Minibinder design against the molybdopterin synthase sulfur carrier subunit

The target is the molybdopterin synthase sulfur carrier subunit from a Thermanaeromonas species.

Target sequence: MEVKVSTILDLAQFLGTSELTVSVPAKATVMNVLEAVRELTGRDVREKIIAPETGDLKSFIRVFVEGRDVRFLQGLATPVNPGDTVLILPPAAGG

Starting binder sequence: SERERRYEELKEDRDNLYKTLLGYIGEYRISIKQGDEESKRKFRKIVKILQRSLKEDDEKLEELEQ

Computed backbone of the complex, before any changes:
């Protein structure tokens, strides 16, 4: 199934694009989407957003599935559906 | 207590979310000054998503206070 990944700022620069579409297995999670981004682009966004000590998202990174904050779902284990958009937001200084 | 610990964890996360929101409001203001219509649309949408998430945090914190 196909899932859209959207990002901005430093993460878009890291990936070379602000949007991409990845193919994931049925019953995929956010983690599977991140794995597919690496497979597609050769750039491992997990290095930027996951704390290696815990395996959880870094506290200043925000991830949304169809506009729902994964903190209120299952985090990286949150399931995705065909055509969902996963939005990944880095910190922003804003001026 | 467990309730107090959950409150403090959520409050810390809410404070981080608020800082993130302020940062993206700033990016939105920059995009307005630059006249970059694509960036204006993107940052405005992000600000709205963050505002909704912050409201959910505030609602959950209110529940834990009762």
């Amino acid at each position: 199934m196909e899932v859209k990944v959207s990002t901005i700022l430093d993460l878009a620069q890291f990936l070379g694009t602000s949007e991409l579409t990845v193919s994931v297995p049925a019953k995929a999670t956010v983690m599977n989407v991140l794995e597919a981004v690496r497979e597609l682009t050769g750039r491992d966004v997990r290095e930027k957003i996951i704390a290696p000590e815990t395996g959880d998202l870094k506290s200043f990174i925000r991830v949304f599935v169809e506009g729902r904050d994964v903190r209120f779902l299952q985090g990286l284990a949150t399931p995705v559906n065909p055509g969902d958009t996963v939005l990944i937001l880095p910190p922003a200084a804003g001026g | 207590s467990e309730r107090e610990r959950r409150y403090e964890e959520l409050k810390e996360d809410r404070d981080n979310l608020y800082k993130t929101l302020l940062g993206y409001i700033g990016e939105y203001r920059i995009s307005i000054k630059q006249g970059d219509e694509e960036s204006k649309r993107k940052f405005r949408k992000i600000v709205k998503i963050l505002q909704r998430s912050l409201k959910e945090d505030d609602e959950k914190l209110e529940e834990l206070e009762q």

All structures and outcomes here are computed predictions, and none comes from a laboratory measurement.

Step 1. I46M and L50V alter the second helix of the starting design, the first template. I46 rests against target I8 and L89, and L50 against target F64 and L89. The pair is predicted to impair binding severely. No reliable pose emerges, which suggests that this hydrophobic patch is sensitive to side-chain shape.

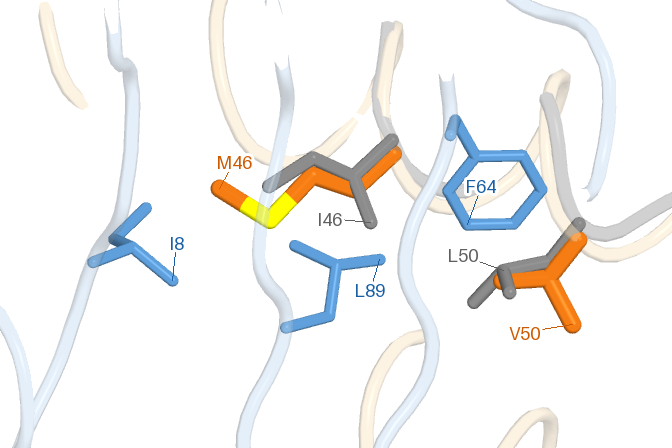
I46M and L50V overlaid on the template's pose near target I8, F64 and L89, with old side chains gray, new ones orange and target residues blue. In every panel, a dashed line is a polar contact in that particular model; the text follows the consensus of the predictions, so the two can differ.

Step 2. D13S replaces a first-helix aspartate that forms salt bridges with target R62 and R71, and S53E a second-helix serine that hydrogen-bonds to target D69 and R71. Predicted binding is greatly impaired. S13 still hydrogen-bonds to both arginines but offers no charge, while E53 lies against target F64, close to the acidic D69. Lost charge pairing and new repulsion may both contribute.

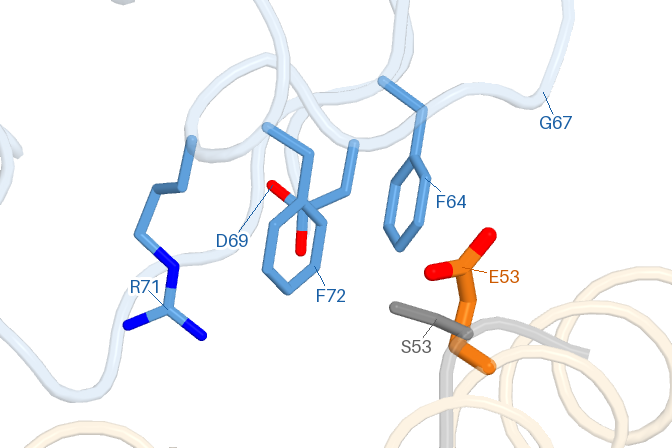
S53E with target F64, D69 and R71.

Step 3. Y24F and E56R come next. Y24, in the first helix, packs against target I8, L9, L89 and A92 and hydrogen-bonds to the P90 backbone, while E56 touches target F72. These edits are predicted to impair binding. Both new residues keep the packing, but phenylalanine has no hydroxyl to reach P90. That loss is a plausible cause, although the charge reversal could also matter.

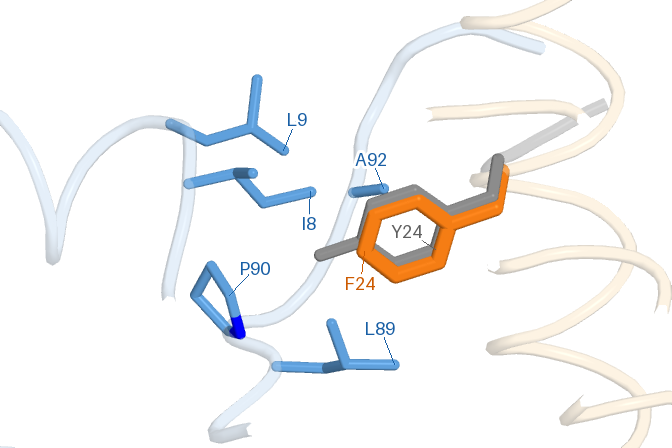
Y24F with target I8, L9, L89, P90 and A92.

Step 4. Y24I replaces the same tyrosine, and K60A shortens a lysine lying against target F72. The variant is predicted to impair binding heavily. It cannot be placed with confidence, perhaps because isoleucine lacks the tyrosine's reach and hydroxyl, and alanine leaves little to cover F72.

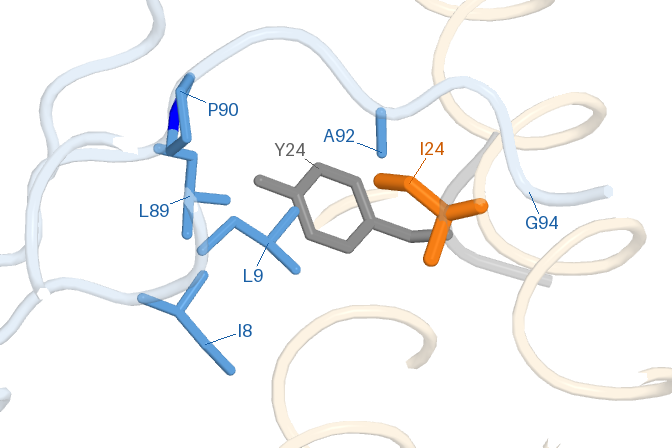
Y24I overlaid on the template's pose near target I8, L9, L89 and P90.

Step 5. L10R, I46K and K60R are made together. L10 and K60 both touch target F72, and I46 sits on target I8 and L89. A large impairment of binding is predicted. R60 stays on F72, R10 only grazes it, and K46 lies among target I8, L87 and L89. A charge in such nonpolar surroundings is probably costly.

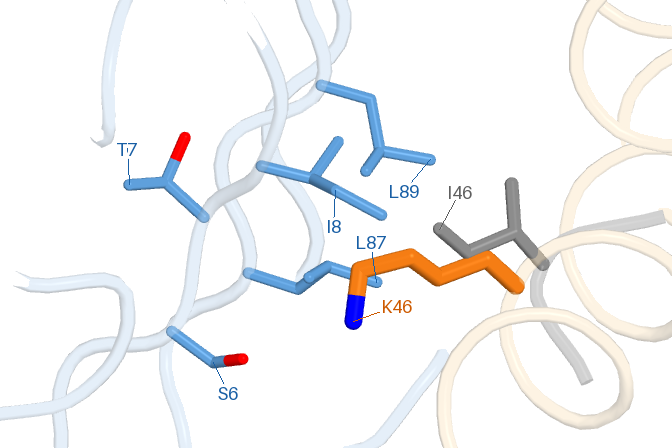
I46K with target I8, L87 and L89.

Step 6. The edits are Y24K, E27H and S53T. Y24 spans the target's I8–L89 patch, E27 hydrogen-bonds to the backbone of G94 in the target's tail, and S53 bonds to target D69 and R71. The combination is predicted to impair binding drastically. With no dependable pose, the cause is uncertain, though lysine seems a poor substitute for a ring on a hydrophobic surface.

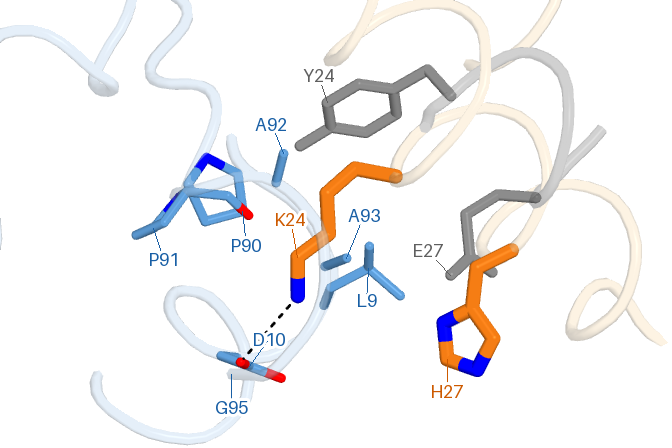
Y24K and E27H with target L9, P90, A92 and G95.

Step 7. D13R reverses the charge that pairs with target R62 and R71, and E56W swaps a glutamate on target F72 for a bulky ring. Binding is predicted to be badly impaired. The model finds no convincing pose. Repulsion between R13 and the target's arginines is a likely factor, and the tryptophan may add crowding.

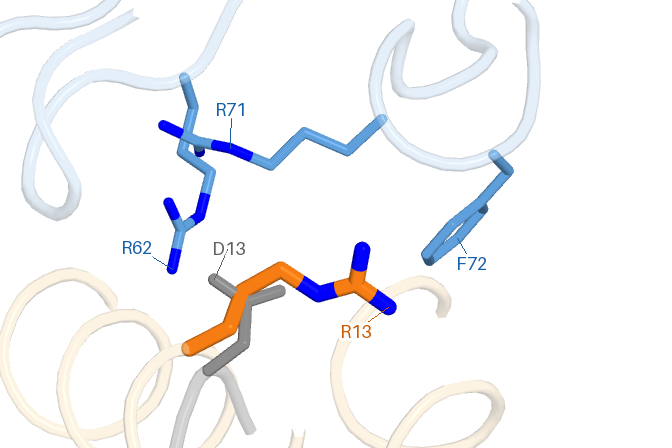
D13R with target R62, R71 and F72.

Step 8. G23M and G26L add side chains to first-helix glycines that only brush the target's tail, G23 at A92 to G94 and G26 at G94. This is predicted to impair binding sharply. M23 packs on target A92, and L26 finds no stable partner. Binder Y24 loses its contacts with P90 and A92, and E27 its bond to G94, so the added bulk probably displaces the tail.

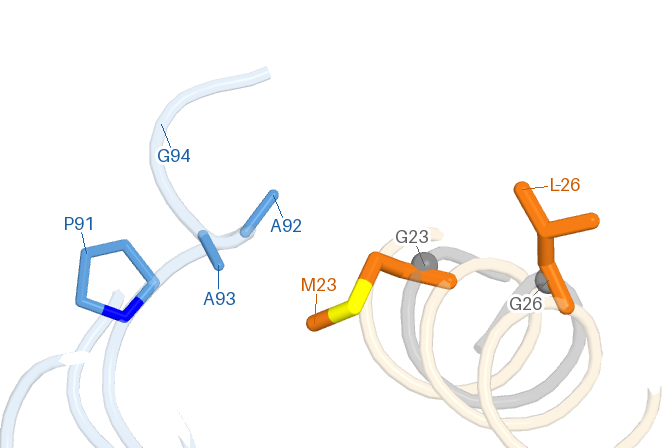
G23M and G26L with target A92, A93 and G94.

Step 9. N16H changes a first-helix residue in faint contact with target S59 and R62, and R52A removes an arginine that hydrogen-bonds to the target's G67 backbone. Predicted binding is essentially unchanged, and the starting design remains the template. H16 packs on target S59 and F60, while A52 is out of contact. The gain and loss may cancel, or both may be minor.

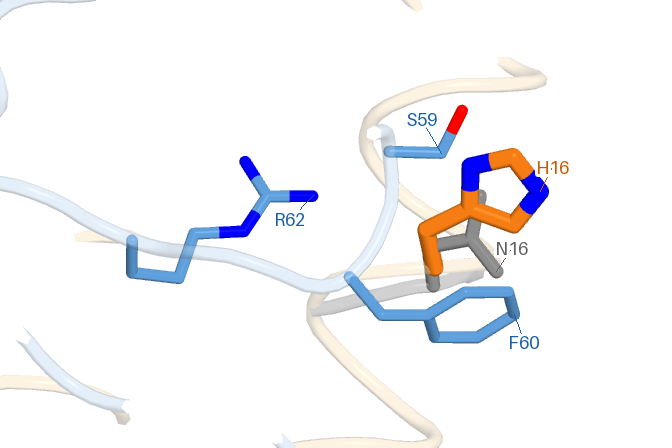
N16H with target S59, F60 and R62.

Step 10. N16H is combined with K19V and T20V on the same helix. N16 skims target S59 and R62, K19 has no lasting target contact, and T20 lightly touches target F60 and R62. The set is predicted to improve binding and becomes the template. H16, V19 and V20 all pack on target F60, with H16 also reaching S59. Covering this aromatic ring is the likely benefit, though no single edit can be credited.

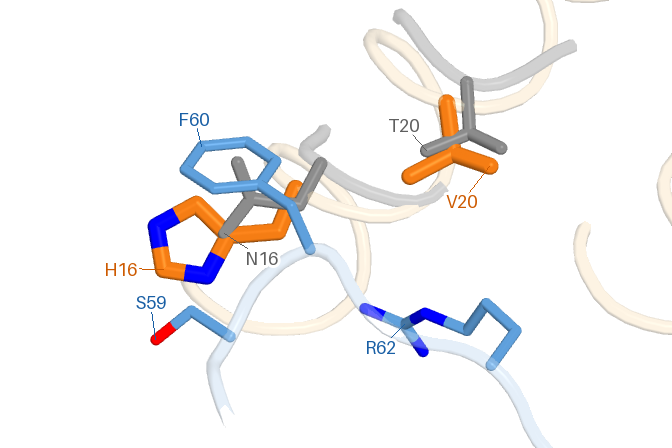
N16H and T20V with target S59, F60 and R62.

Step 11. K42R and K48E lie in the second helix. In the current template, K42 only grazes target I8 and S18, and K48 has no steady partner on the target. The edits are predicted to improve binding, and both carry forward. R42 packs on target I8 and hydrogen-bonds to S6, S18 and the T7 backbone, whereas E48 stays clear of the target. Arginine's broad hydrogen-bonding group probably helps, but an indirect effect of E48 remains possible.

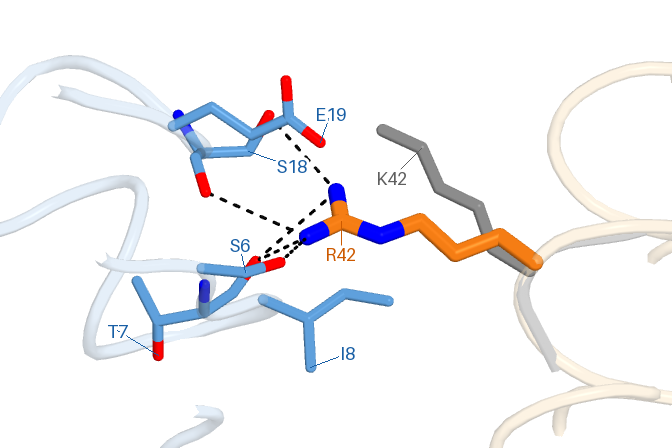
K42R with target S6, T7, I8 and S18.

Step 12. I46V trims the residue on target I8 and L89, and S53N enlarges the one bonded to target D69 and R71. The prediction is for strongly impaired binding. V46 keeps L89 but loses I8, and N53 meets target F64 and the backbone of G67 and D69. Binder R42 also leaves I8, and D57 loses its salt bridge to target R71, suggesting that the second helix sits less well.

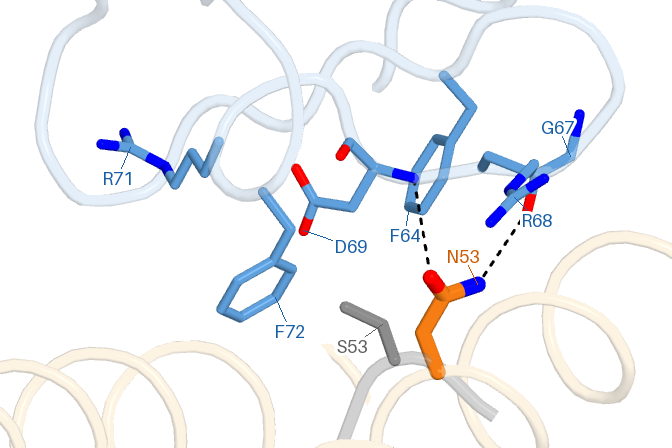
S53N with target F64, G67, D69 and R71.

Step 13. K60H and L64V fall near the binder's C-terminus, where K60 touches target F72 and L64 has no regular target contact. They are predicted to impair binding. H60 still packs on F72 and V64 remains out of contact, while binder S53 loses its bond to target R71. The contacts give no clear explanation, though valine's weaker helix preference could contribute.

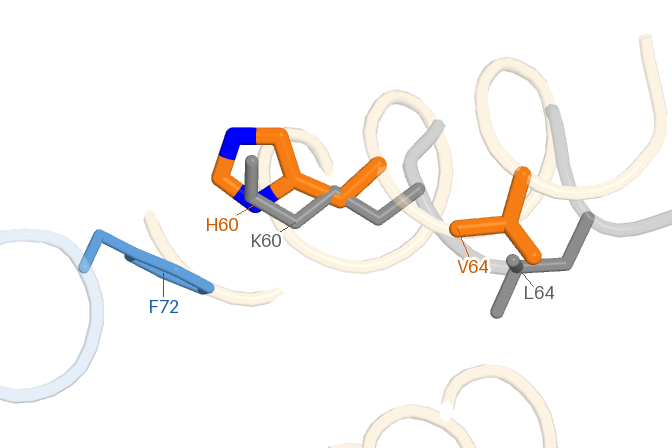
K60H and L64V with target F72.

Step 14. L17D replaces a first-helix leucine lying on target R62, and R42T the arginine that engages target S6, T7, I8 and S18. Together they are predicted to impair binding greatly. D17 forms salt bridges with target R62 and R71 but also approaches the like-charged D69. T42 loses the hydrogen bonds and hardly reaches I8. These costs appear to outweigh the new charge pairing.

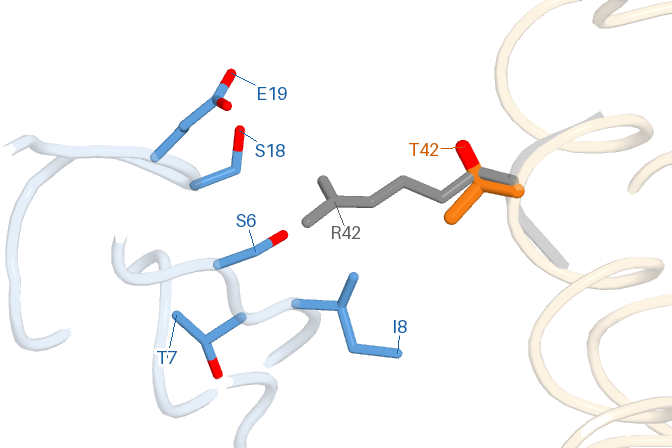
R42T with target S6, T7, I8 and S18.

Step 15. G23A and E27L face the target's tail, where G23 lightly touches A92 and G94, and E27 rests on G94. Binding is predicted to be severely impaired. The complex has no trustworthy pose. As in step 8, a side chain at position 23 may crowd the tail, but losing the polar E27 could equally be responsible.

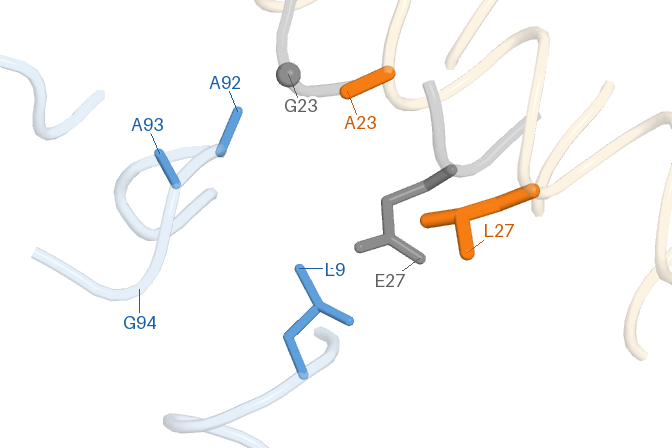
E27L and G23A with target L9, A92, A93 and G94.

Step 16. V20F enlarges a valine on target F60, and R42Q replaces the arginine at the target's S6–I8 segment and S18. The pair is predicted to impair binding by a wide margin. F20 touches target F60, R62, L89, P90 and P91, but binder H16 and V19 lose their hold on F60, as if the ring wedges them away. Q42 keeps I8 but none of the hydrogen bonds, which may add to the cost.

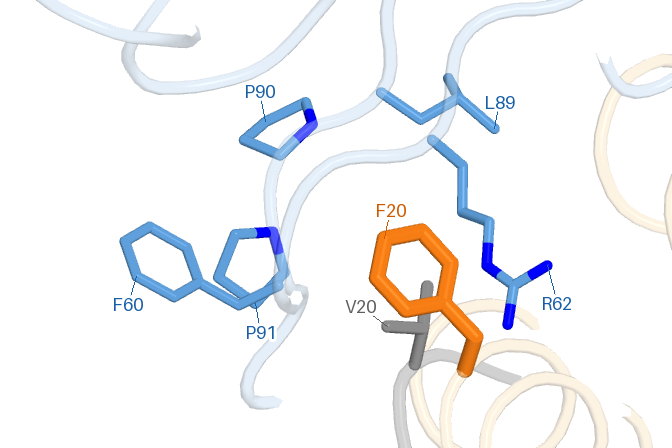
V20F with target F60, R62, L89, P90 and P91.

Step 17. Y18K changes a first-helix residue with no persistent target contact, and D57I replaces a second-helix aspartate that forms a salt bridge with target R71. This variant is predicted to improve binding and becomes the template. K18 remains off the interface, while I57 packs on target F72, as binder S53 now does too. Better nonpolar cover of F72 plausibly outweighs the lost polar contacts with R71, although K18 may help indirectly.

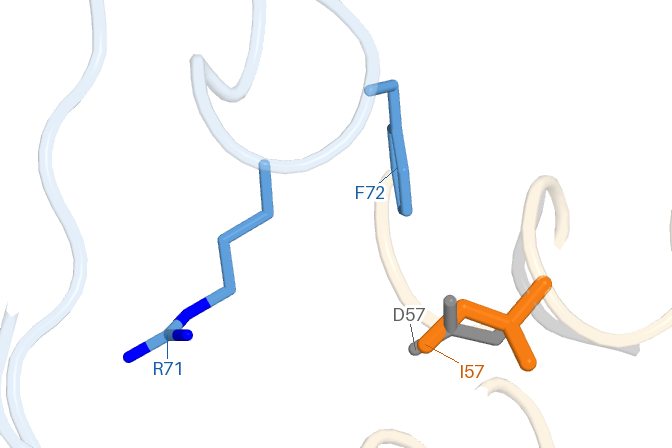
D57I with target R71 and F72.

The best design is the template from step 17, carrying N16H, Y18K, K19V, T20V, K42R, K48E and D57I. Its interface is modelled with confidence, and it is predicted to bind far better than the starting design.

Final binder sequence: SERERRYEELKEDRDHLKVVLLGYIGEYRISIKQGDEESKRRFRKIVEILQRSLKEIDEKLEELEQ

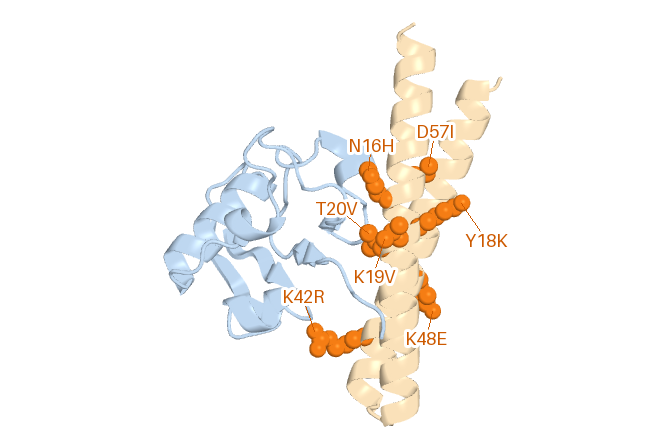
The final complex, with the target pale blue, the binder pale orange and side chains that differ from the start as orange spheres.

The predictions favor a hydrophobic core in which binder Y24, F43, I46, I49 and L50 cover target I8, L9, F64 and L89, with the Y24 hydroxyl reaching the P90 backbone. On either side, they favor packing around the target's aromatic rings: H16 and compact valines at 19 and 20 on F60, and a nonpolar I57 alongside E56 and K60 on F72.

The preferred polar residues are an acidic D13 facing target R62 and R71, a small S53 beside target D69, R42 at the T7 backbone, and E27 at the G94 backbone. Glycines at binder positions 23 and 26 appear to leave room for the target's tail.

Since the edits come in groups, the cautions for individual positions are inferences. The predictions argue against charge or altered shape in the core, a positive charge at binder position 13, new acids near target D69, a shorter side chain at binder position 42, and added bulk at binder positions 20 and 23.